# Editing a minibinder against the toxin RelE

The target was the addiction module toxin RelE from Lactobacillales: MYEIEAYEDKNGHSEIKDWLDELNESKQKDDQKVLKKVRYQLKVLAELGPDIRPPHSKILKGYKYPIMELRPQPERIFYASYNGESFVLLSHYMKKQNKTDERQVEHAITLLEDWLKRKGKQ

The starting design was a minibinder of 63 residues: MEALEKLDPELKEDLEDLLDWIEEKGIKITEEQLRRVIVSAFPTEDEEVLRIYDQVVEEFMAQ

A model of the two together, with the target as the first chain:
Amino acid sequence: MYEIEAYEDKNGHSEIKDWLDELNESKQKDDQKVLKKVRYQLKVLAELGPDIRPPHSKILKGYKYPIMELRPQPERIFYASYNGESFVLLSHYMKKQNKTDERQVEHAITLLEDWLKRKGKQ
Amino acid sequence: MEALEKLDPELKEDLEDLLDWIEEKGIKITEEQLRRVIVSAFPTEDEEVLRIYDQVVEEFMAQ
């Protein structure tokens, strides 16, 4: 099984963890359905790793790892492969249009670069 | 699938969602991997539900 981590900044804050906590505490049925989708999609990712194809992220050149996405609709979760044995969850956004929002991908890449910089010094 | 009809309606819907997602994405998954995914994503202590999960896996893999 593959290890799945969540991005945290230098202060320990995690956009992804905060969002999942919000879903878990929400009384809205739609939020609870999203949480269930996240849960099972992450279990499949942990079990299959790269074989979960197709990844939807081939978006920006020049980065060490491609950005990939899970689609717990209507949300999207961006993630990346790390060292071939683990993944890092980076960010999420609610899709309001059918096309990928480039700004959201660039945000995920910024988080990935920060994570790799800090994890490389451990 | 006949086994899905034995589940509580909410669990049936959630499990159908997982299975539909696996098919839509063209995910290649073995019987044992699917069993592990279902049990971990929808945990239960009810032995009858666990038996139904096994039937769901068998029916899914047979199609």

The site was a largely helical face of RelE, where Y40, V44, L48 and I52 offered a hydrophobic surface among the charged side chains of K33, K36, K37, K43 and E47. The binder met this face with its second and third helices and their adjoining loops. All structures and binding outcomes described here were predicted by a computer model, and none was measured. Each round began from the best design so far, called the working design, and was judged against it.

## Round 1: D17→H

The edit D17→H, in helix 2, was predicted to weaken binding greatly. The aspartate had rested against target Y40 and hydrogen-bonded to it, whereas with histidine the model found no reliable placement for the binder. A bulkier, mostly neutral ring probably could not reproduce the bonding geometry of the short carboxylate.

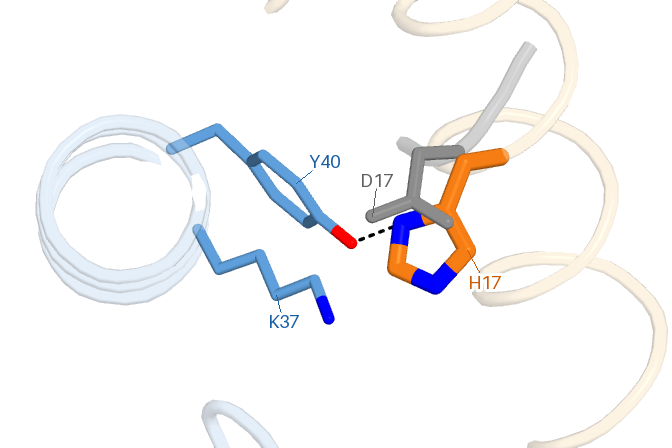
D17→H beside target K37 and Y40, with the old side chain in gray, the new one in orange and target residues in blue. In every panel, a dashed line is a polar contact in that particular model; the description keeps to bonds found in a majority of the models.

## Round 2: D17→L

With D17→L, predicted affinity was far lower, and the binding arrangement was again uncertain. Leucine branches much as aspartate does, but its side chain cannot form hydrogen bonds. This suggested that shape alone was not enough at this spot beside target Y40.

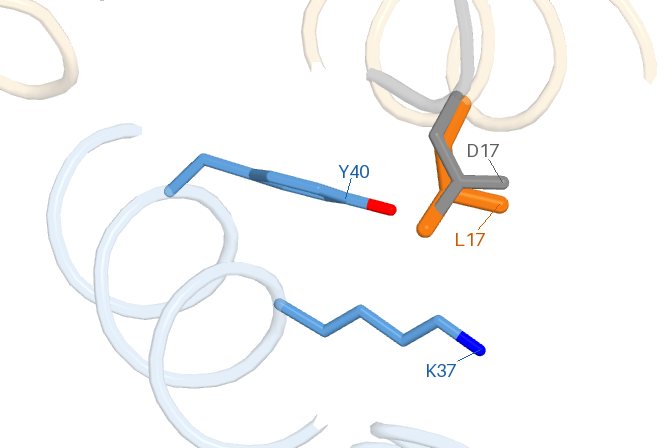
D17→L laid onto the earlier design's pose, near target K37 and Y40.

## Round 3: V37→L

In helix 3, V37→L made the design much less likely to bind, by the model. Valine had nestled against target K43, V44 and E47, while the variant could not be docked with confidence. Leucine is also hydrophobic but reaches farther, so it may have held the two helices apart.

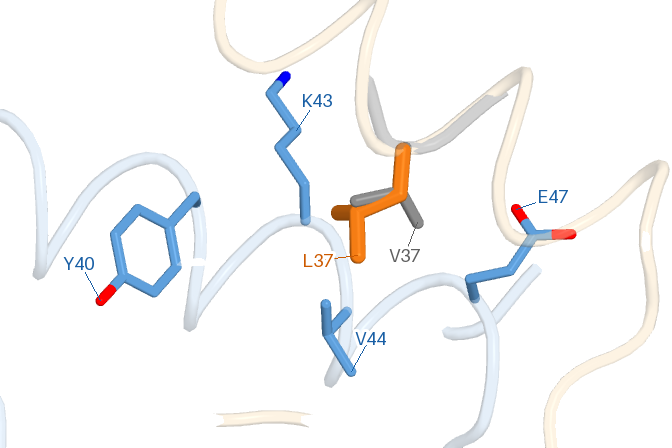
V37→L superimposed on the earlier pose, with target Y40, K43, V44 and E47.

## Round 4: K28→Q, V37→S and F42→I

Together, K28→Q, V37→S and F42→I were predicted to diminish binding sharply. Of the binder's two loop residues, K28 had only grazed target L48, while F42 had leaned on target Y40. No dependable complex emerged. Losing that aromatic ring, or the nonpolar contact of binder V37 with target V44, could have been responsible, but the effects could not be separated.

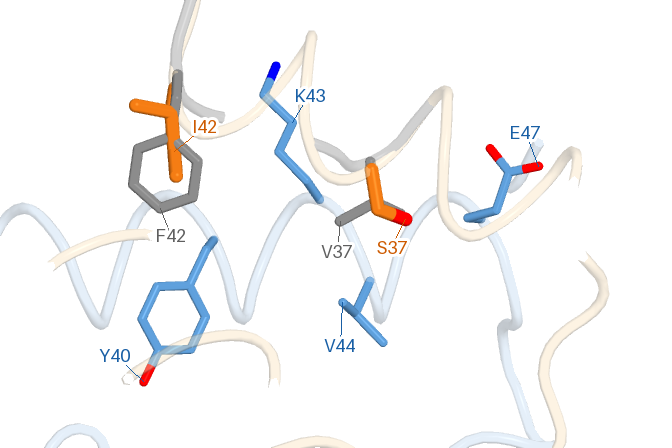
V37→S and F42→I overlaid on the earlier pose, beside target Y40, K43, V44 and E47.

## Round 5: K28→L, Q33→Y and R36→H

The variant carrying K28→L, Q33→Y and R36→H was expected to be a much weaker binder. In helix 3, Q33 had lain against target E47 and L48, and R36 had formed a salt bridge with that same glutamate. Tyrosine might have crowded this edge of the site, but the model left the complex unresolved, and no single edit could be blamed.

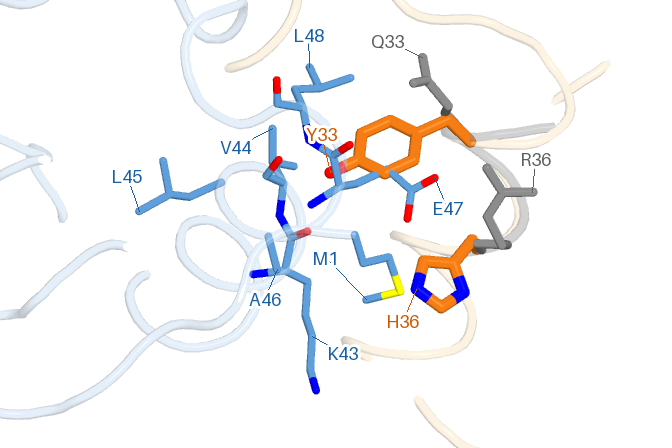
Q33→Y and R36→H placed on the earlier pose, with target residues including K43, V44, E47 and L48.

## Round 6: D17→T, I29→V and F42→A

Predicted affinity fell steeply with D17→T, I29→V and F42→A. Binder I29, in a loop, had made only glancing contact with target L48, but the other two edits both replaced partners of target Y40. Stripping support from that tyrosine was a plausible reason why no convincing bound structure appeared. The starting sequence remained the working design.

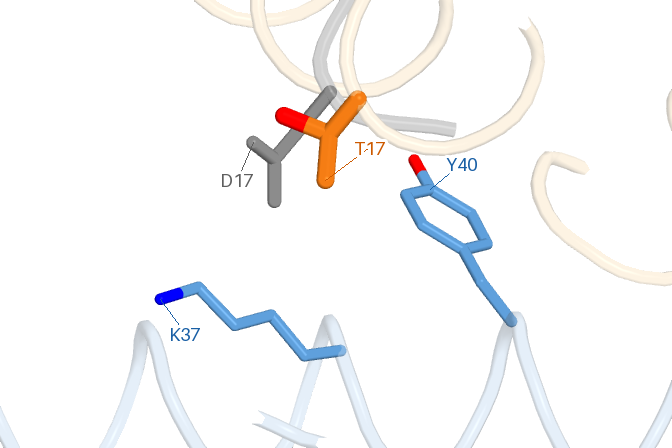
D17→T next to target K37 and Y40.

## Round 7: L18→F, E23→K and K25→S

The helix 2 edits L18→F, E23→K and K25→S were predicted to strengthen binding, and all three entered the working design. Phenylalanine kept the leucine's contact with target Y40 and also reached target V44. Binder K25 had hydrogen-bonded to target H56 but sat near the positive charge of target R71, whereas serine merely brushed target R53. Position 23 had no lasting contact before or after.

Elsewhere, binder S40 gained a hydrogen bond to target K43, and binder I27 traded target V44 for L48. Relief of charge repulsion was a reasonable explanation, although this round alone could not apportion the credit.

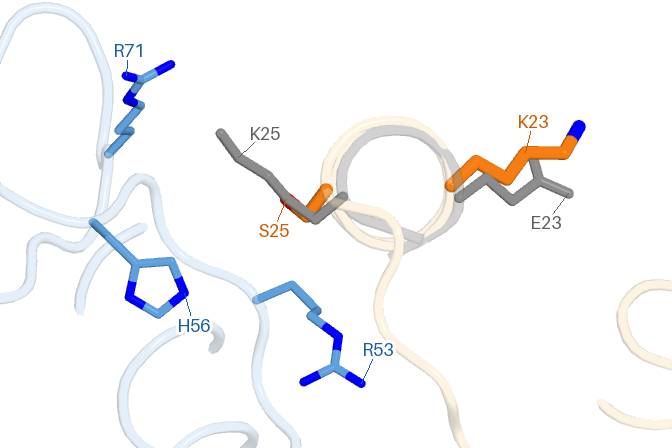
K25→S and E23→K, with target R53, H56 and R71.

## Round 8: F18→L, I22→E and K28→E

Combining F18→L, I22→E and K28→E left the design far less likely to bind, by the model, and without a trustworthy placement. Binder F18 had touched target Y40 and V44, while binder I22 and K28 had skimmed target V44 and L48, respectively. Putting carboxylates near this hydrophobic patch may have been costly, or losing the isoleucine may have unsettled the binder's own fold.

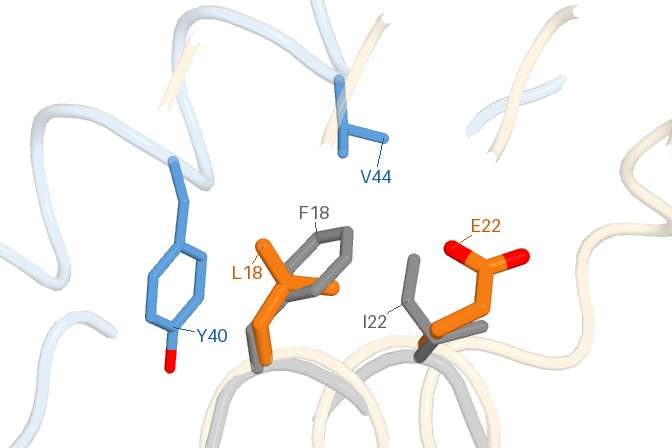
F18→L and I22→E mapped onto the earlier pose, near target Y40 and V44.

## Round 9: R36→A

After R36→A, predicted affinity was essentially unchanged, and the working design kept its arginine. Alanine gave up the salt bridge to target E47 and made no steady contact of its own, while packing against target L48 passed from binder I27 to I29. The bridge seemed dispensable in this setting, perhaps because water competes well for charged groups at the rim of an interface.

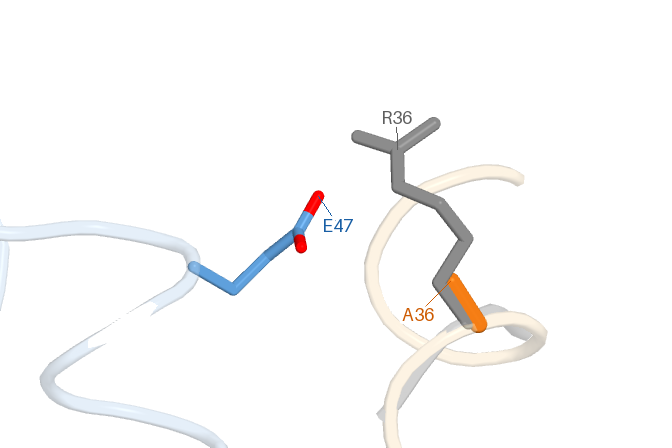
R36→A opposite target E47.

## Round 10: F18→L

On its own, F18→L was predicted to boost binding, and it was carried forward. The restored leucine touched target Y40 but not V44, and binder I27 lost its contact with target L48, so the contacts did not explain the gain.

The working design now differed from the start only by E23→K and K25→S, which pointed to one or both as the source of the gain in round 7. Likewise, the loss in round 8 probably came from one or both of the new glutamates.

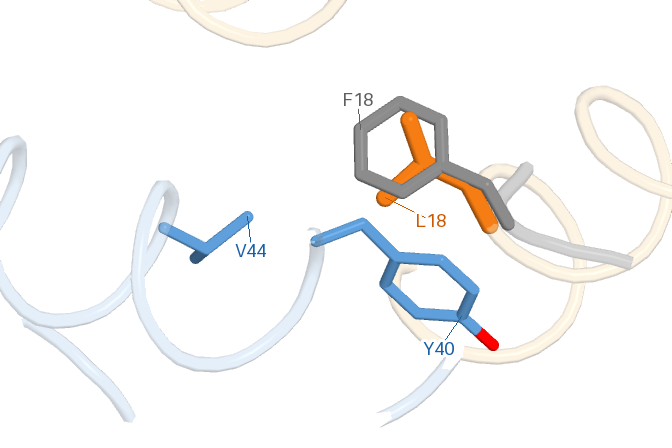
F18→L beside target Y40 and V44.

## Round 11: L19→F

The edit L19→F, in helix 2, gave a higher predicted affinity and joined the working design. Neither side chain made steady contact with RelE. Elsewhere, binder R36 began to pack against target E47, and binder S40 lost its hydrogen bond to target K43. The larger ring may have adjusted how the binder's helices sat together, but the contacts offered no direct explanation.

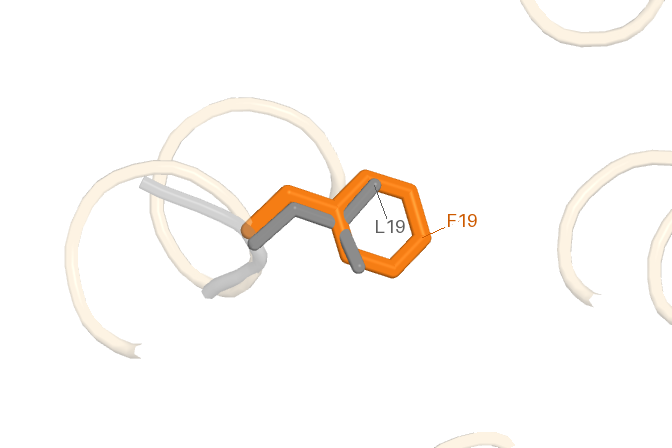
L19→F, with no target residue near enough to be drawn.

## Round 12: V37→I

With V37→I, the design was expected to be a far weaker binder. Isoleucine retained the valine's contacts with target K43 and V44 and added E47. Binder W21 also gained a hydrogen bond to target H56. However, binder D17 lost its backbone hydrogen bond with target Y40, and binder I27 left target V44 and I52 for L48. As with leucine in round 3, one extra carbon appeared to be more than this position could hold without disturbing the wider interface.

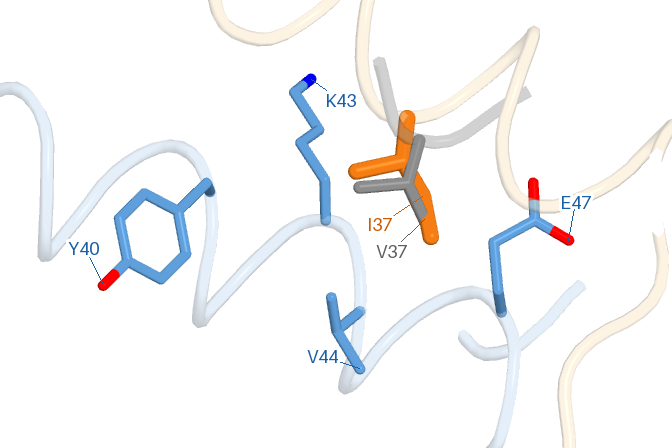
V37→I among target Y40, K43, V44 and E47.

## Round 13: W21→E

The helix 2 edit W21→E was predicted to diminish binding severely. Tryptophan had spanned target Y40, Q41 and V44. Glutamate touched target K37 and Y40 and hydrogen-bonded to Q41, but no longer reached V44. The binder shifted, and its E10 and E13 lost their salt bridges to target K36 and K33, although its D17 formed one with K36. New polar contacts apparently could not replace the broad nonpolar face of the indole.

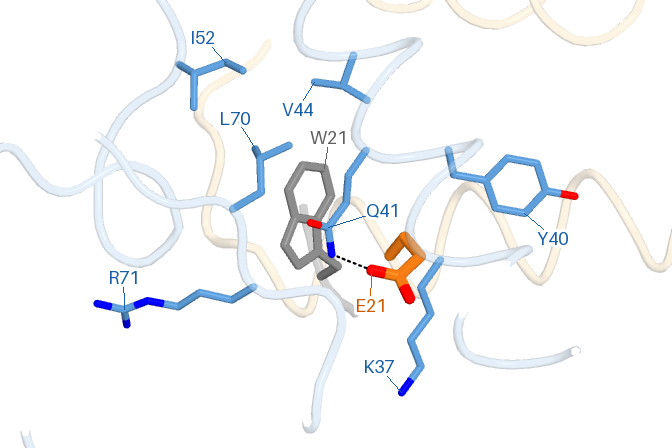
W21→E with target residues including K37, Y40, Q41 and V44.

## Round 14: R36→S

Predicted affinity was lower with R36→S. Serine hydrogen-bonded to target E47 in place of the arginine's packing and salt bridge, and binder D17 lost both its backbone hydrogen bond and its packing with target Y40. Since alanine had been tolerated in round 9, the missing bridge alone was an unlikely cause. The disturbance at D17 may have mattered, or arginine may have become more useful in the newer working design.

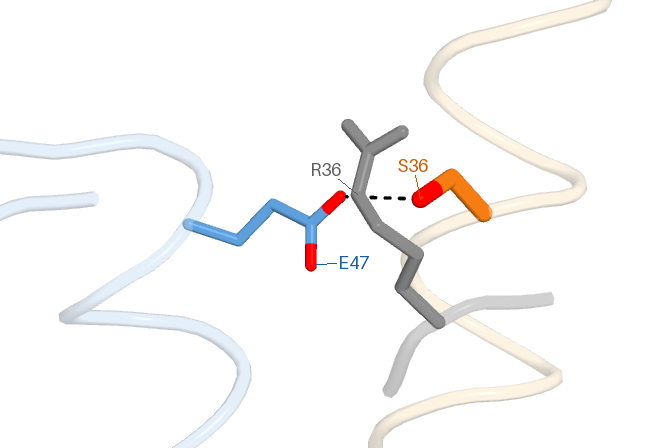
R36→S opposite target E47.

## Round 15: S40→Y

By the model, S40→Y in helix 3 left the design about as likely to bind as before, and it was not adopted. The new tyrosine kept the serine's contact with target K43 and added packing and a backbone hydrogen bond with target R39. Among other rearrangements, target Y40 gained packing from binder V37 but lost it from binder D17 and F42. The gains and losses seemed to cancel.

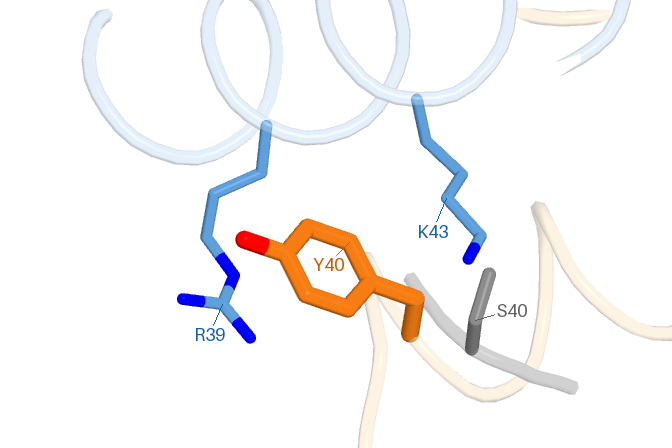
Binder S40→Y alongside target R39 and K43.

## Round 16: E13→R, I29→R and V37→R

Introducing E13→R, I29→R and V37→R was predicted to weaken binding drastically, and the model could not settle on a complex. Binder E13, in helix 2, had paired with target K33, so arginine there presumably turned attraction into repulsion. The other arginines brought bulk and positive charge near target L48 and into the tight space by target K43 and V44. Any of these could have contributed.

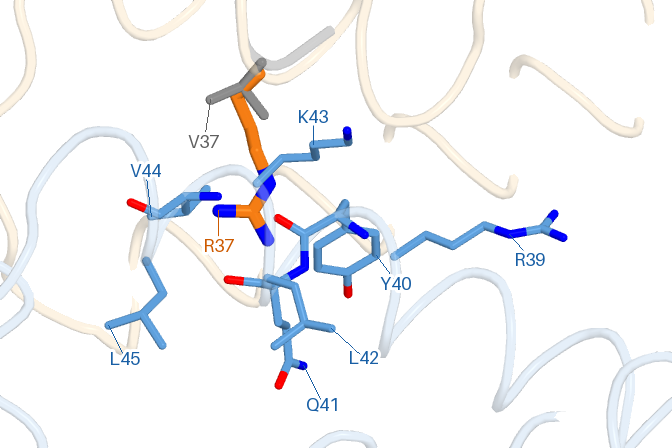
V37→R set onto the earlier pose, against target residues R39 through L45.

## Round 17: W21→H

The W21→H variant had a much lower predicted affinity. Histidine preserved the contacts with target Y40 and Q41 but fell short of V44, which also lost its contact with binder I27. Both replacements for tryptophan had thus given up target V44, suggesting that the size and hydrophobic reach of the indole mattered.

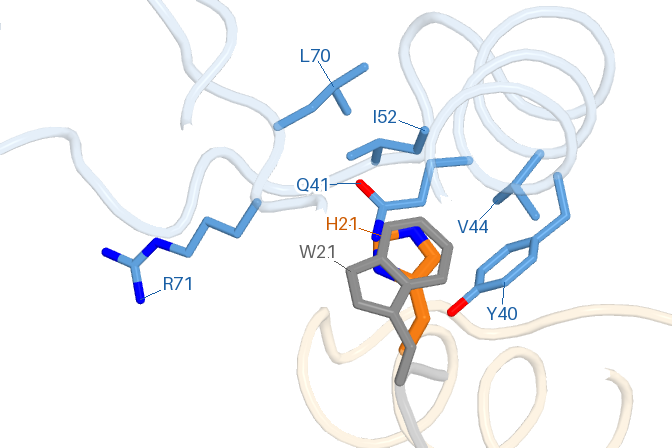
W21→H with target residues including Y40, Q41, V44 and I52.

## The final design

The best design overall was the one made in round 11: MEALEKLDPELKEDLEDLFDWIKESGIKITEEQLRRVIVSAFPTEDEEVLRIYDQVVEEFMAQ

It carried L19→F, E23→K and K25→S, with the original leucine restored at position 18. Its interface was modelled with confidence, and it was expected to be a far stronger binder than the starting design, although none of the three changed residues was a principal contact.

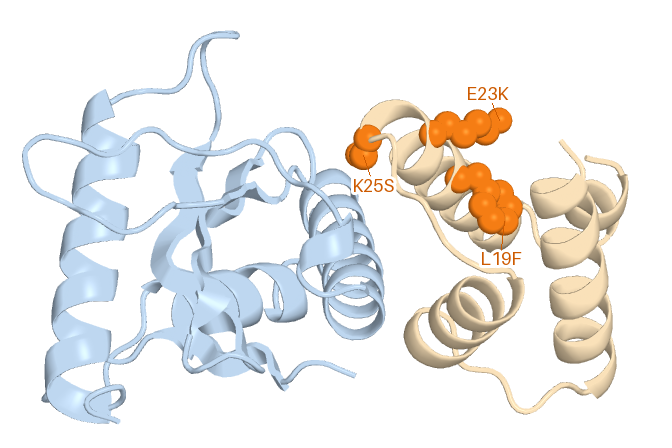
The whole final complex, with the target in pale blue, the binder in pale orange and side chains that differ from the start as orange spheres.

## What this target wants from a binder

The predictions favored a binder that enclosed target Y40 and covered target V44. Binder D17, L18, W21, A41 and F42 surrounded the tyrosine, while binder W21, I27 and V37 met the valine. The clearest preferences were for a short, hydrogen-bonding carboxylate at binder position 17, a large aromatic ring at 21 and a compact valine at 37. Leucine was preferred to phenylalanine at 18, and the reverse held at 19, away from the interface.

Around this core, the favored design matched charges, with binder E10, E13 and D14 facing target K33 and K36, and binder R36 facing target E47. It also had serine in place of the lysine near target R71, an edit tested only alongside E23→K. Binder position 40 tolerated tyrosine, and position 36 tolerated alanine in one background but not serine in another.

The predictions argued against replacing binder D17, shrinking W21 or enlarging V37 by even one carbon. They also gave no reason to pursue extra contacts that came at the expense of the fit around target Y40 and V44.